# Side-chain replacements in a nanobody designed against HypA

## Starting design

The starting design was a nanobody modelled against a largely helical face of the hydrogenase maturation factor HypA from Hydrogenibacillus schlegelii. All structures and binding changes described here were computed, not measured.

Target sequence: MSHEVALMGDMLNLVAEDMQKRGLSKVKKLKLRVGTFSHSVPDALEMAFEIHKAMKAPILTEESTLEIEVEEARARCVICGHEYVPDHRVALCPNCGVPGGKLIAGDAIRILSYEGV

Starting nanobody: QVQLVESGGGSVQAGGSLRLSCAASGNISNVVVMGWFRQAPGKEREGVAALLTDGGFTYYADSVKGRFTVSLDNAKNTVYLQMNSLKPEDTALYYCAAFAPVPRRGGGKPKLDVYWGQGTQVTVSA

Predicted structure:
């Protein structure tokens, strides 16, 4: 809970900085891409957004909405180079069995866009 | 289902201090945010300070940073607002608020209920 609230706060600050440059003051819609290996889940981010609305975050209104697009994680084996969808429980390369492949997608949360007024 | 009782308001000269208390009771296990809001005459209610009940995040309005401190005593289910270096512009009716998730069926977006205290007046004279 507190991790997602802090992360949402950081993202809202970034949006606020961009909005200031564009002369916008309020967010109508915020779009995020959430990786399956990002250490956050969509429901927790939705609740964090509602908490920031409740605490009267400057760029949010009661009408502000959050939209989440999920991104599947991908890894690349550090030995054989095979790319695969990693398992949260077992991080072994399916081609050679080496653990600990390098994540190449789906490990982050990114702001895709926002709609402001 | 959540009751909030504020105390500690009063009158003080500028530069003085007050400590507000808000005792929570009822079905409080689901409360995720507690904090303080205020409303001056002719103005909209604004957030002053808030915290997550599981720790790790606090919010302060820019106008009170460095002067006010919000804290929670879990044993007493009481949130406090320590107000130092008070200014006339801090004069307002101060409300305690508690936010809890609304139970929902799967697939819907999360929603929060809010519970308010009755308010306690803080008056700061020049």

Residues are numbered sequentially along each chain, without an antibody numbering scheme. The nanobody's V33 (CDR1), F37 (framework) and A50, L52 and F57 (CDR2) covered target residues S2, V5, A6, I51, H52, M55 and K56. In CDR3, F99, P101, P110 and L112 lay against target E46, M47, E50, I51 and A54. Nanobody R104 and K109 formed salt bridges with target D43 and E46, respectively, and K109 also hydrogen-bonded to the backbone of target L66.

Each variant was compared with the parent sequence, meaning the best design up to that point. All replacements were in the nanobody.

## G56D

G56 in CDR2 grazed target S2. With aspartate there, predicted binding was essentially unchanged, and the replacement was not kept. D56 made no lasting contact with the target, so its charge apparently found no partner.

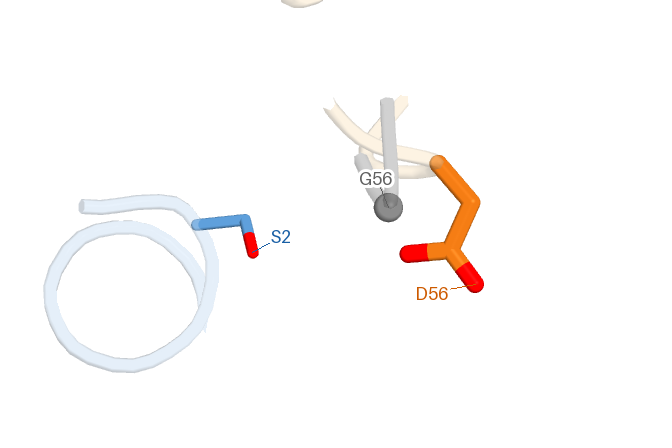
G56D beside target S2, with the old side chain in gray, the new one in orange and target residues in blue. The close-ups each come from a single predicted structure, whose polar contacts are dashed; the text follows the consensus of the predictions, so the two can differ.

## Y59S

Y59 in CDR2 made only marginal contact with target M55. The serine variant came out ahead in the prediction and became the parent sequence. S59 sat against M55, suggesting that a small side chain let this part of the nanobody settle more comfortably around the methionine.

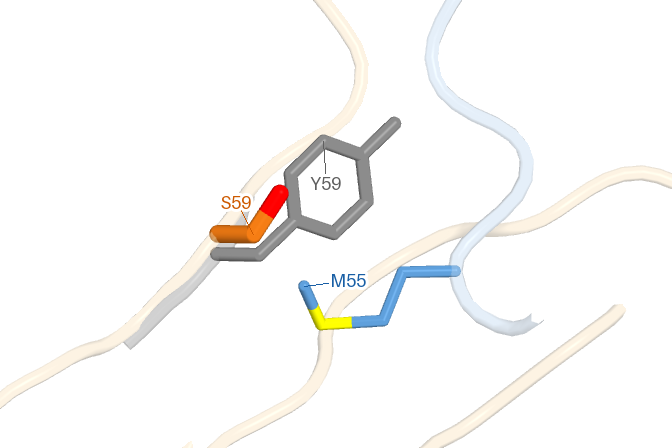
Y59S beside target M55.

## V33Y and D54M

V33 in CDR1 rested on target I51 and M55, while D54 in CDR2 skimmed target M1 and S2. Replacing both was predicted to weaken binding greatly, and no reliable bound arrangement emerged. A tyrosine ring may have been too bulky at position 33, but its effect could not be separated from that of D54M.

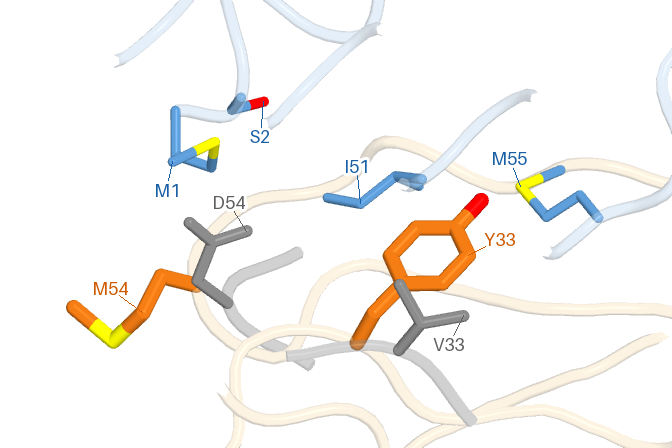
V33Y and D54M with target M1, S2, I51 and M55.

## G55Y

G55 in CDR2 lay just within reach of target S2. Predicted affinity was lower with tyrosine. Y55 leaned on S2, but nanobody F57 lost its contact with target A6. The ring may have shifted the loop, trading a nonpolar contact for a less useful one with a small polar residue.

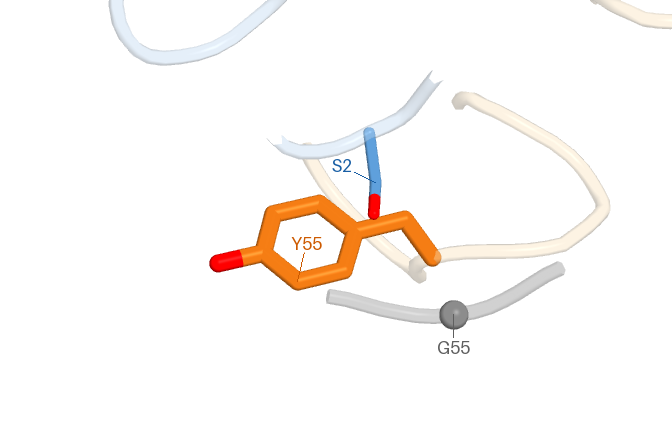
G55Y beside target S2.

## F99L

F99 in CDR3 contacted target A54. Leucine left predicted affinity about level, and the parent sequence was retained. L99 still reached A54. Nanobody F37 gained target M55, while L52 lost target I51 and F57 lost M55, changes that may have offset one another.

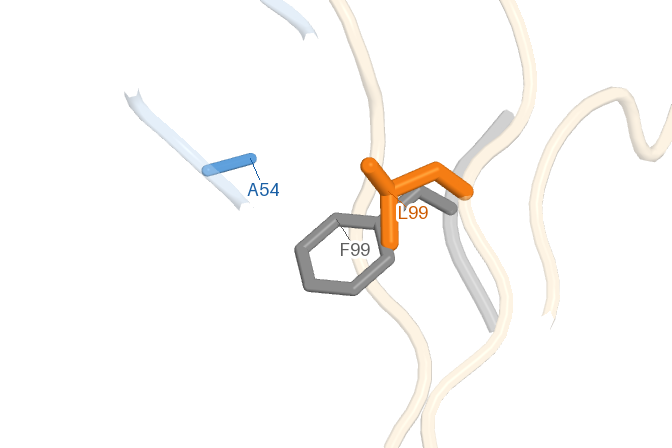
F99L beside target A54.

## L52Y and R104I

L52 in CDR2 nestled among target S2, V5 and I51, and R104 in CDR3 paired with target D43. This variant fell far behind in the prediction and could not be placed on the target with confidence. Tyrosine may have crowded the leucine's site, and isoleucine cannot form a salt bridge. Either or both could have been responsible.

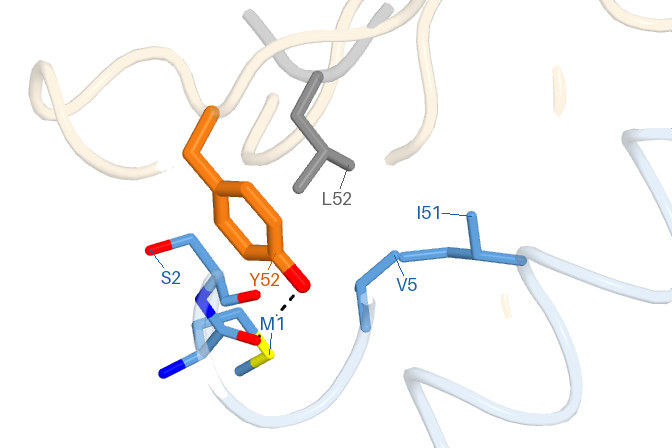
L52Y with target M1, S2, V5 and I51.

## V32I and R105S

V32 in CDR1 brushed target I51, and R105 in CDR3 had no persistent target contact. Predicted binding was stronger with the two replacements, and both were carried forward. I32 now rested against I51, while S105 remained uninvolved. The extra carbon of isoleucine plausibly closed a nonpolar gap, although neither replacement was tested alone.

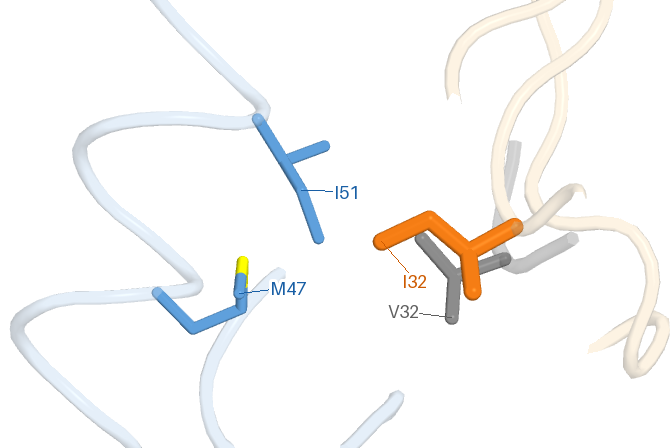
V32I with target M47 and I51.

## S59Y

S59 lay against target M55, and this variant restored the original tyrosine. The reversal was predicted to weaken binding, so serine stayed. Y59 also contacted M55, and the contacts therefore did not explain the difference. Still, serine had now been favored over tyrosine in two backgrounds.

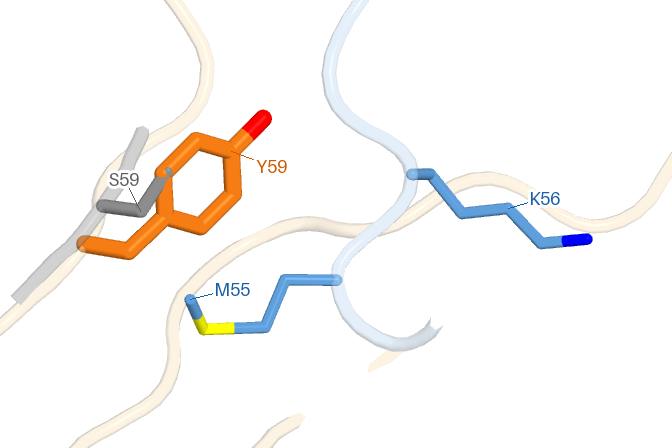
S59Y with target M55 and K56.

## F57Y and L112I

F57 in CDR2 spanned target V5, A6, H52 and M55, and L112 in CDR3 lay on target M47, E50 and I51. The double variant came out behind in the prediction. I112 kept the same partners, but Y57 held only A6 and newly reached target G9.

Elsewhere, nanobody F37 and F99 gained target M55, and D54 hydrogen-bonded to target S2. However, V33 lost target I51, F37 lost K56 and A50 lost M55. The added hydroxyl may have displaced the ring from its nonpolar site, though L112I could also have contributed.

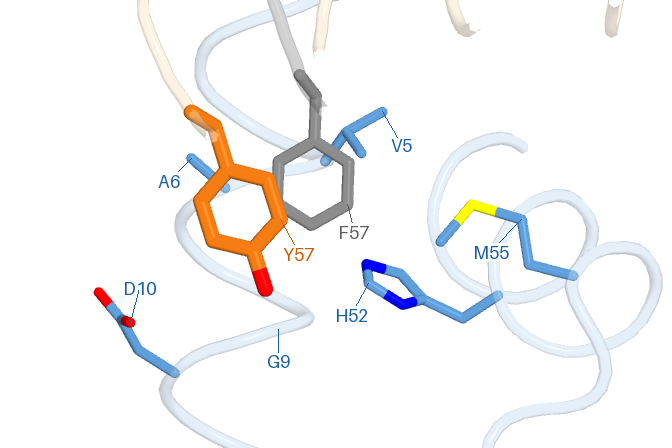
F57Y with target V5, A6, G9, D10, H52 and M55.

## V33L

In the current parent sequence, V33 of CDR1 touched target I51 alone. Predicted affinity was much higher with leucine, and this variant became the new parent sequence. L33 reached both I51 and M55, and nanobody F37 also gained M55. Leucine is longer than valine but still aliphatic, so it probably filled the space between these hydrophobic target residues more completely.

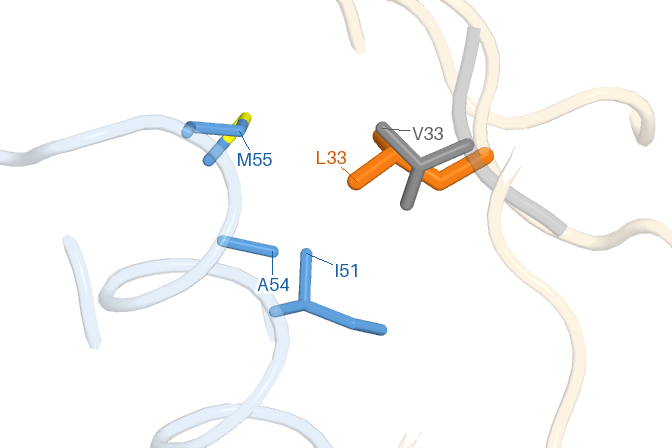
V33L with target I51, A54 and M55.

## D113Y

D113 in CDR3 had no stable contact with the target. Tyrosine made no appreciable difference to predicted binding and was not adopted. Y113 did not engage the target either, which probably explains why so large a chemical change mattered so little.

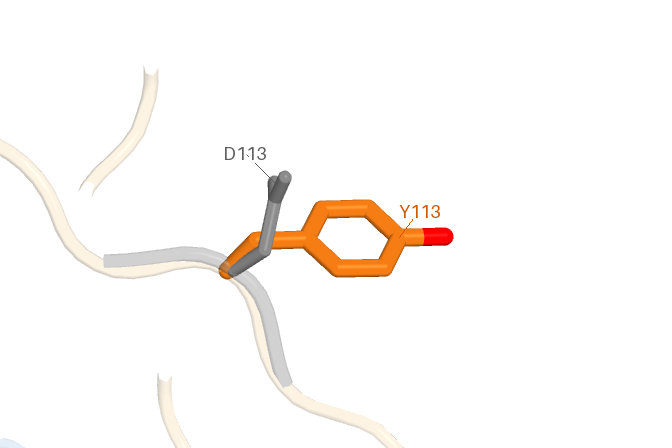
D113Y, with no target residue close enough to be drawn.

## L33Q and P110L

L33 bridged target I51 and M55, and P110 in CDR3 sat against target E46 and M47. Together, the replacements made predicted binding much weaker and left the complex without a dependable geometry. Glutamine would bring a polar amide to a hydrophobic patch, while losing proline could loosen CDR3 next to the K109 salt bridge. Their separate effects were not resolved.

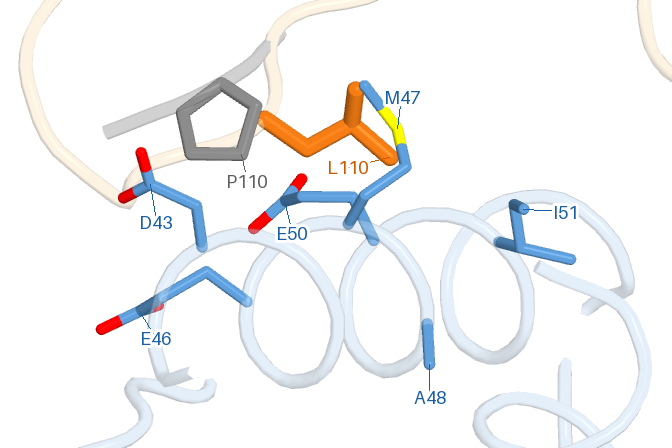
P110L with target D43, E46, M47, A48, E50 and I51, shown with the variant laid onto the earlier design's pose.

## F57I

F57 in CDR2 now covered target V5, A6 and M55. Isoleucine was predicted to weaken binding sharply. I57 touched S2, V5 and A6 but not M55. Nanobody F37 also lost M55, although D54 gained a hydrogen bond to target S2. The shorter side chain seemed unable to span the two target helices as the phenyl ring had.

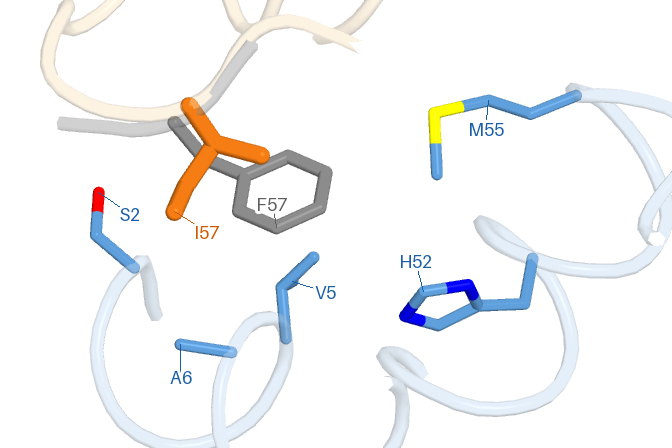
F57I with target S2, V5, A6, H52 and M55.

## L112I

L112 in CDR3 contacted target M47, E50 and I51, and here it was replaced on its own. The variant came out far behind in the prediction. I112 retained those partners, but nanobody L52 lost target I51 and P101 lost target M47. Isoleucine branches closer to the backbone than leucine, and that shape may have disturbed the surrounding fit.

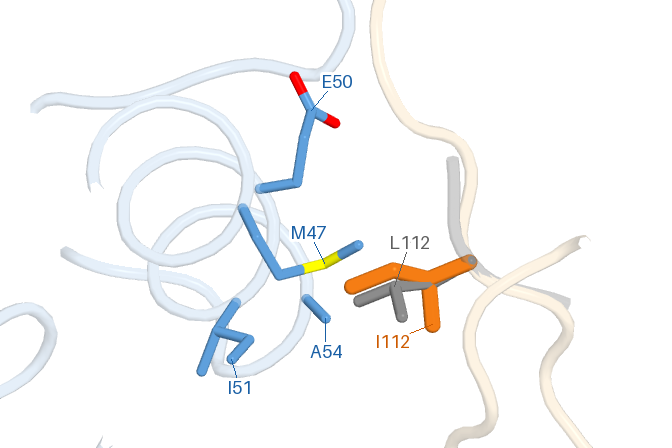
L112I with target M47, E50, I51 and A54.

## S59L and L112V

S59 in CDR2 adjoined target M55, while L112 in CDR3 rested on target M47, E50 and I51. Predicted affinity was far lower for this variant, and its placement on the target was uncertain. Valine shares the early branching of isoleucine, and leucine returned bulk to position 59. Both changes resembled earlier unfavorable ones, but neither was isolated.

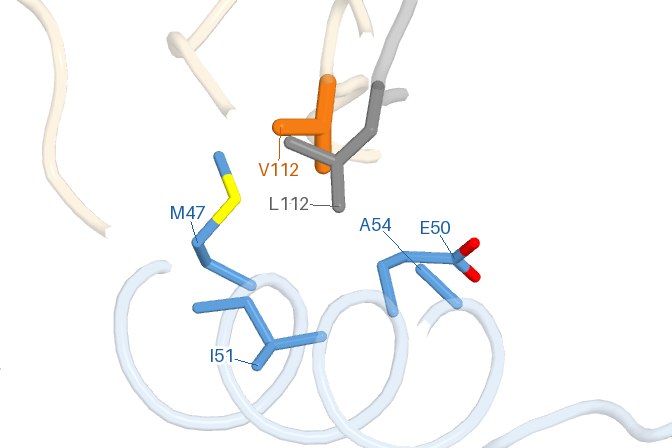
L112V with target M47, E50, I51 and A54.

## G56D and F99L

G56 in CDR2 lightly touched target S2, and F99 in CDR3 met target A54. Each replacement had been tried singly in an earlier parent sequence. Combined in this one, they gave much weaker predicted binding. D56 still grazed S2 and L99 still met A54, but nanobody L33 and L52 both lost target I51.

That loss of hydrophobic contact may account for the result. Whether it arose from the pairing or from the changed background was unclear, but the earlier neutral outcomes did not carry over.

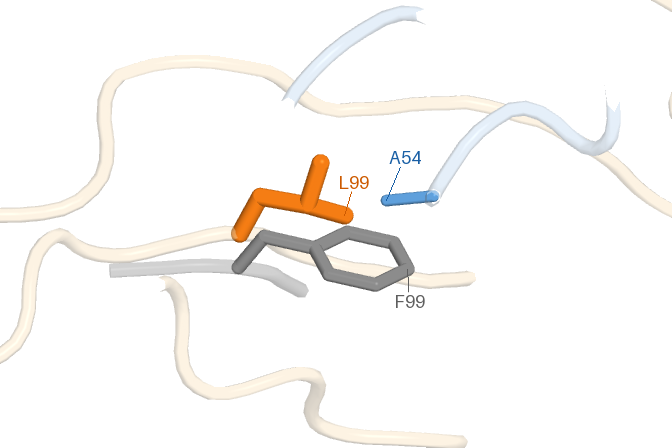
F99L beside target A54.

## Final design

The best design overall was the V33L variant, which carried V32I, V33L, Y59S and R105S relative to the start. Its predicted binding was much stronger than that of the starting design, and its interface was modelled with confidence.

Final nanobody: QVQLVESGGGSVQAGGSLRLSCAASGNISNVILMGWFRQAPGKEREGVAALLTDGGFTSYADSVKGRFTVSLDNAKNTVYLQMNSLKPEDTALYYCAAFAPVPRSGGGKPKLDVYWGQGTQVTVSA

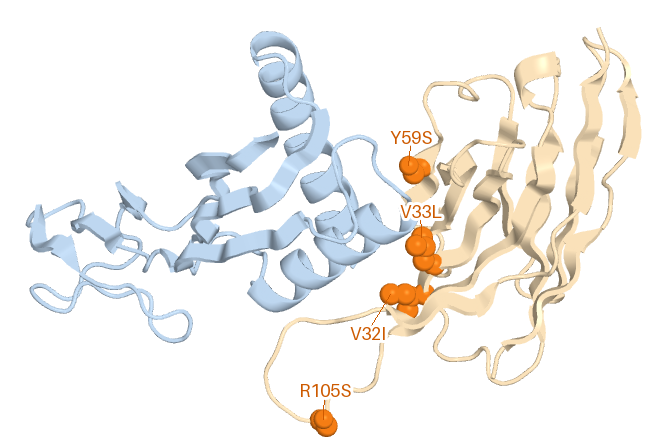
The whole final complex, with the target in pale blue, the nanobody in pale orange and side chains that differ from the start as orange spheres.

## What the target favors in a binder

The predictions favored close hydrophobic coverage of target M47, I51 and M55. On the nanobody, this meant leucine at 33 to bridge I51 and M55, phenylalanine at 57 to link M55 with V5 and A6, and leucine at 112 against M47, E50 and I51. Small serine was preferred to tyrosine at 59, and isoleucine at 32 was favored in combination with R105S.

Nanobody F37, A50, L52, F99, P101 and P110 completed the nonpolar surface, while positively charged R104 and K109 paired with target D43 and E46. These residues were retained throughout, although their individual importance was mostly untested.

The predictions argued against tyrosine at 55, isoleucine at 57 and early-branching side chains at 112. Tyrosine at 33, 52 or 57 and glutamine at 33 fared poorly too, but were seen only alongside other replacements. Even exchanges between similar hydrophobic residues moved predicted binding a long way, so the predictions favored matching side-chain shape to each site and rechecking apparently neutral replacements in any new background.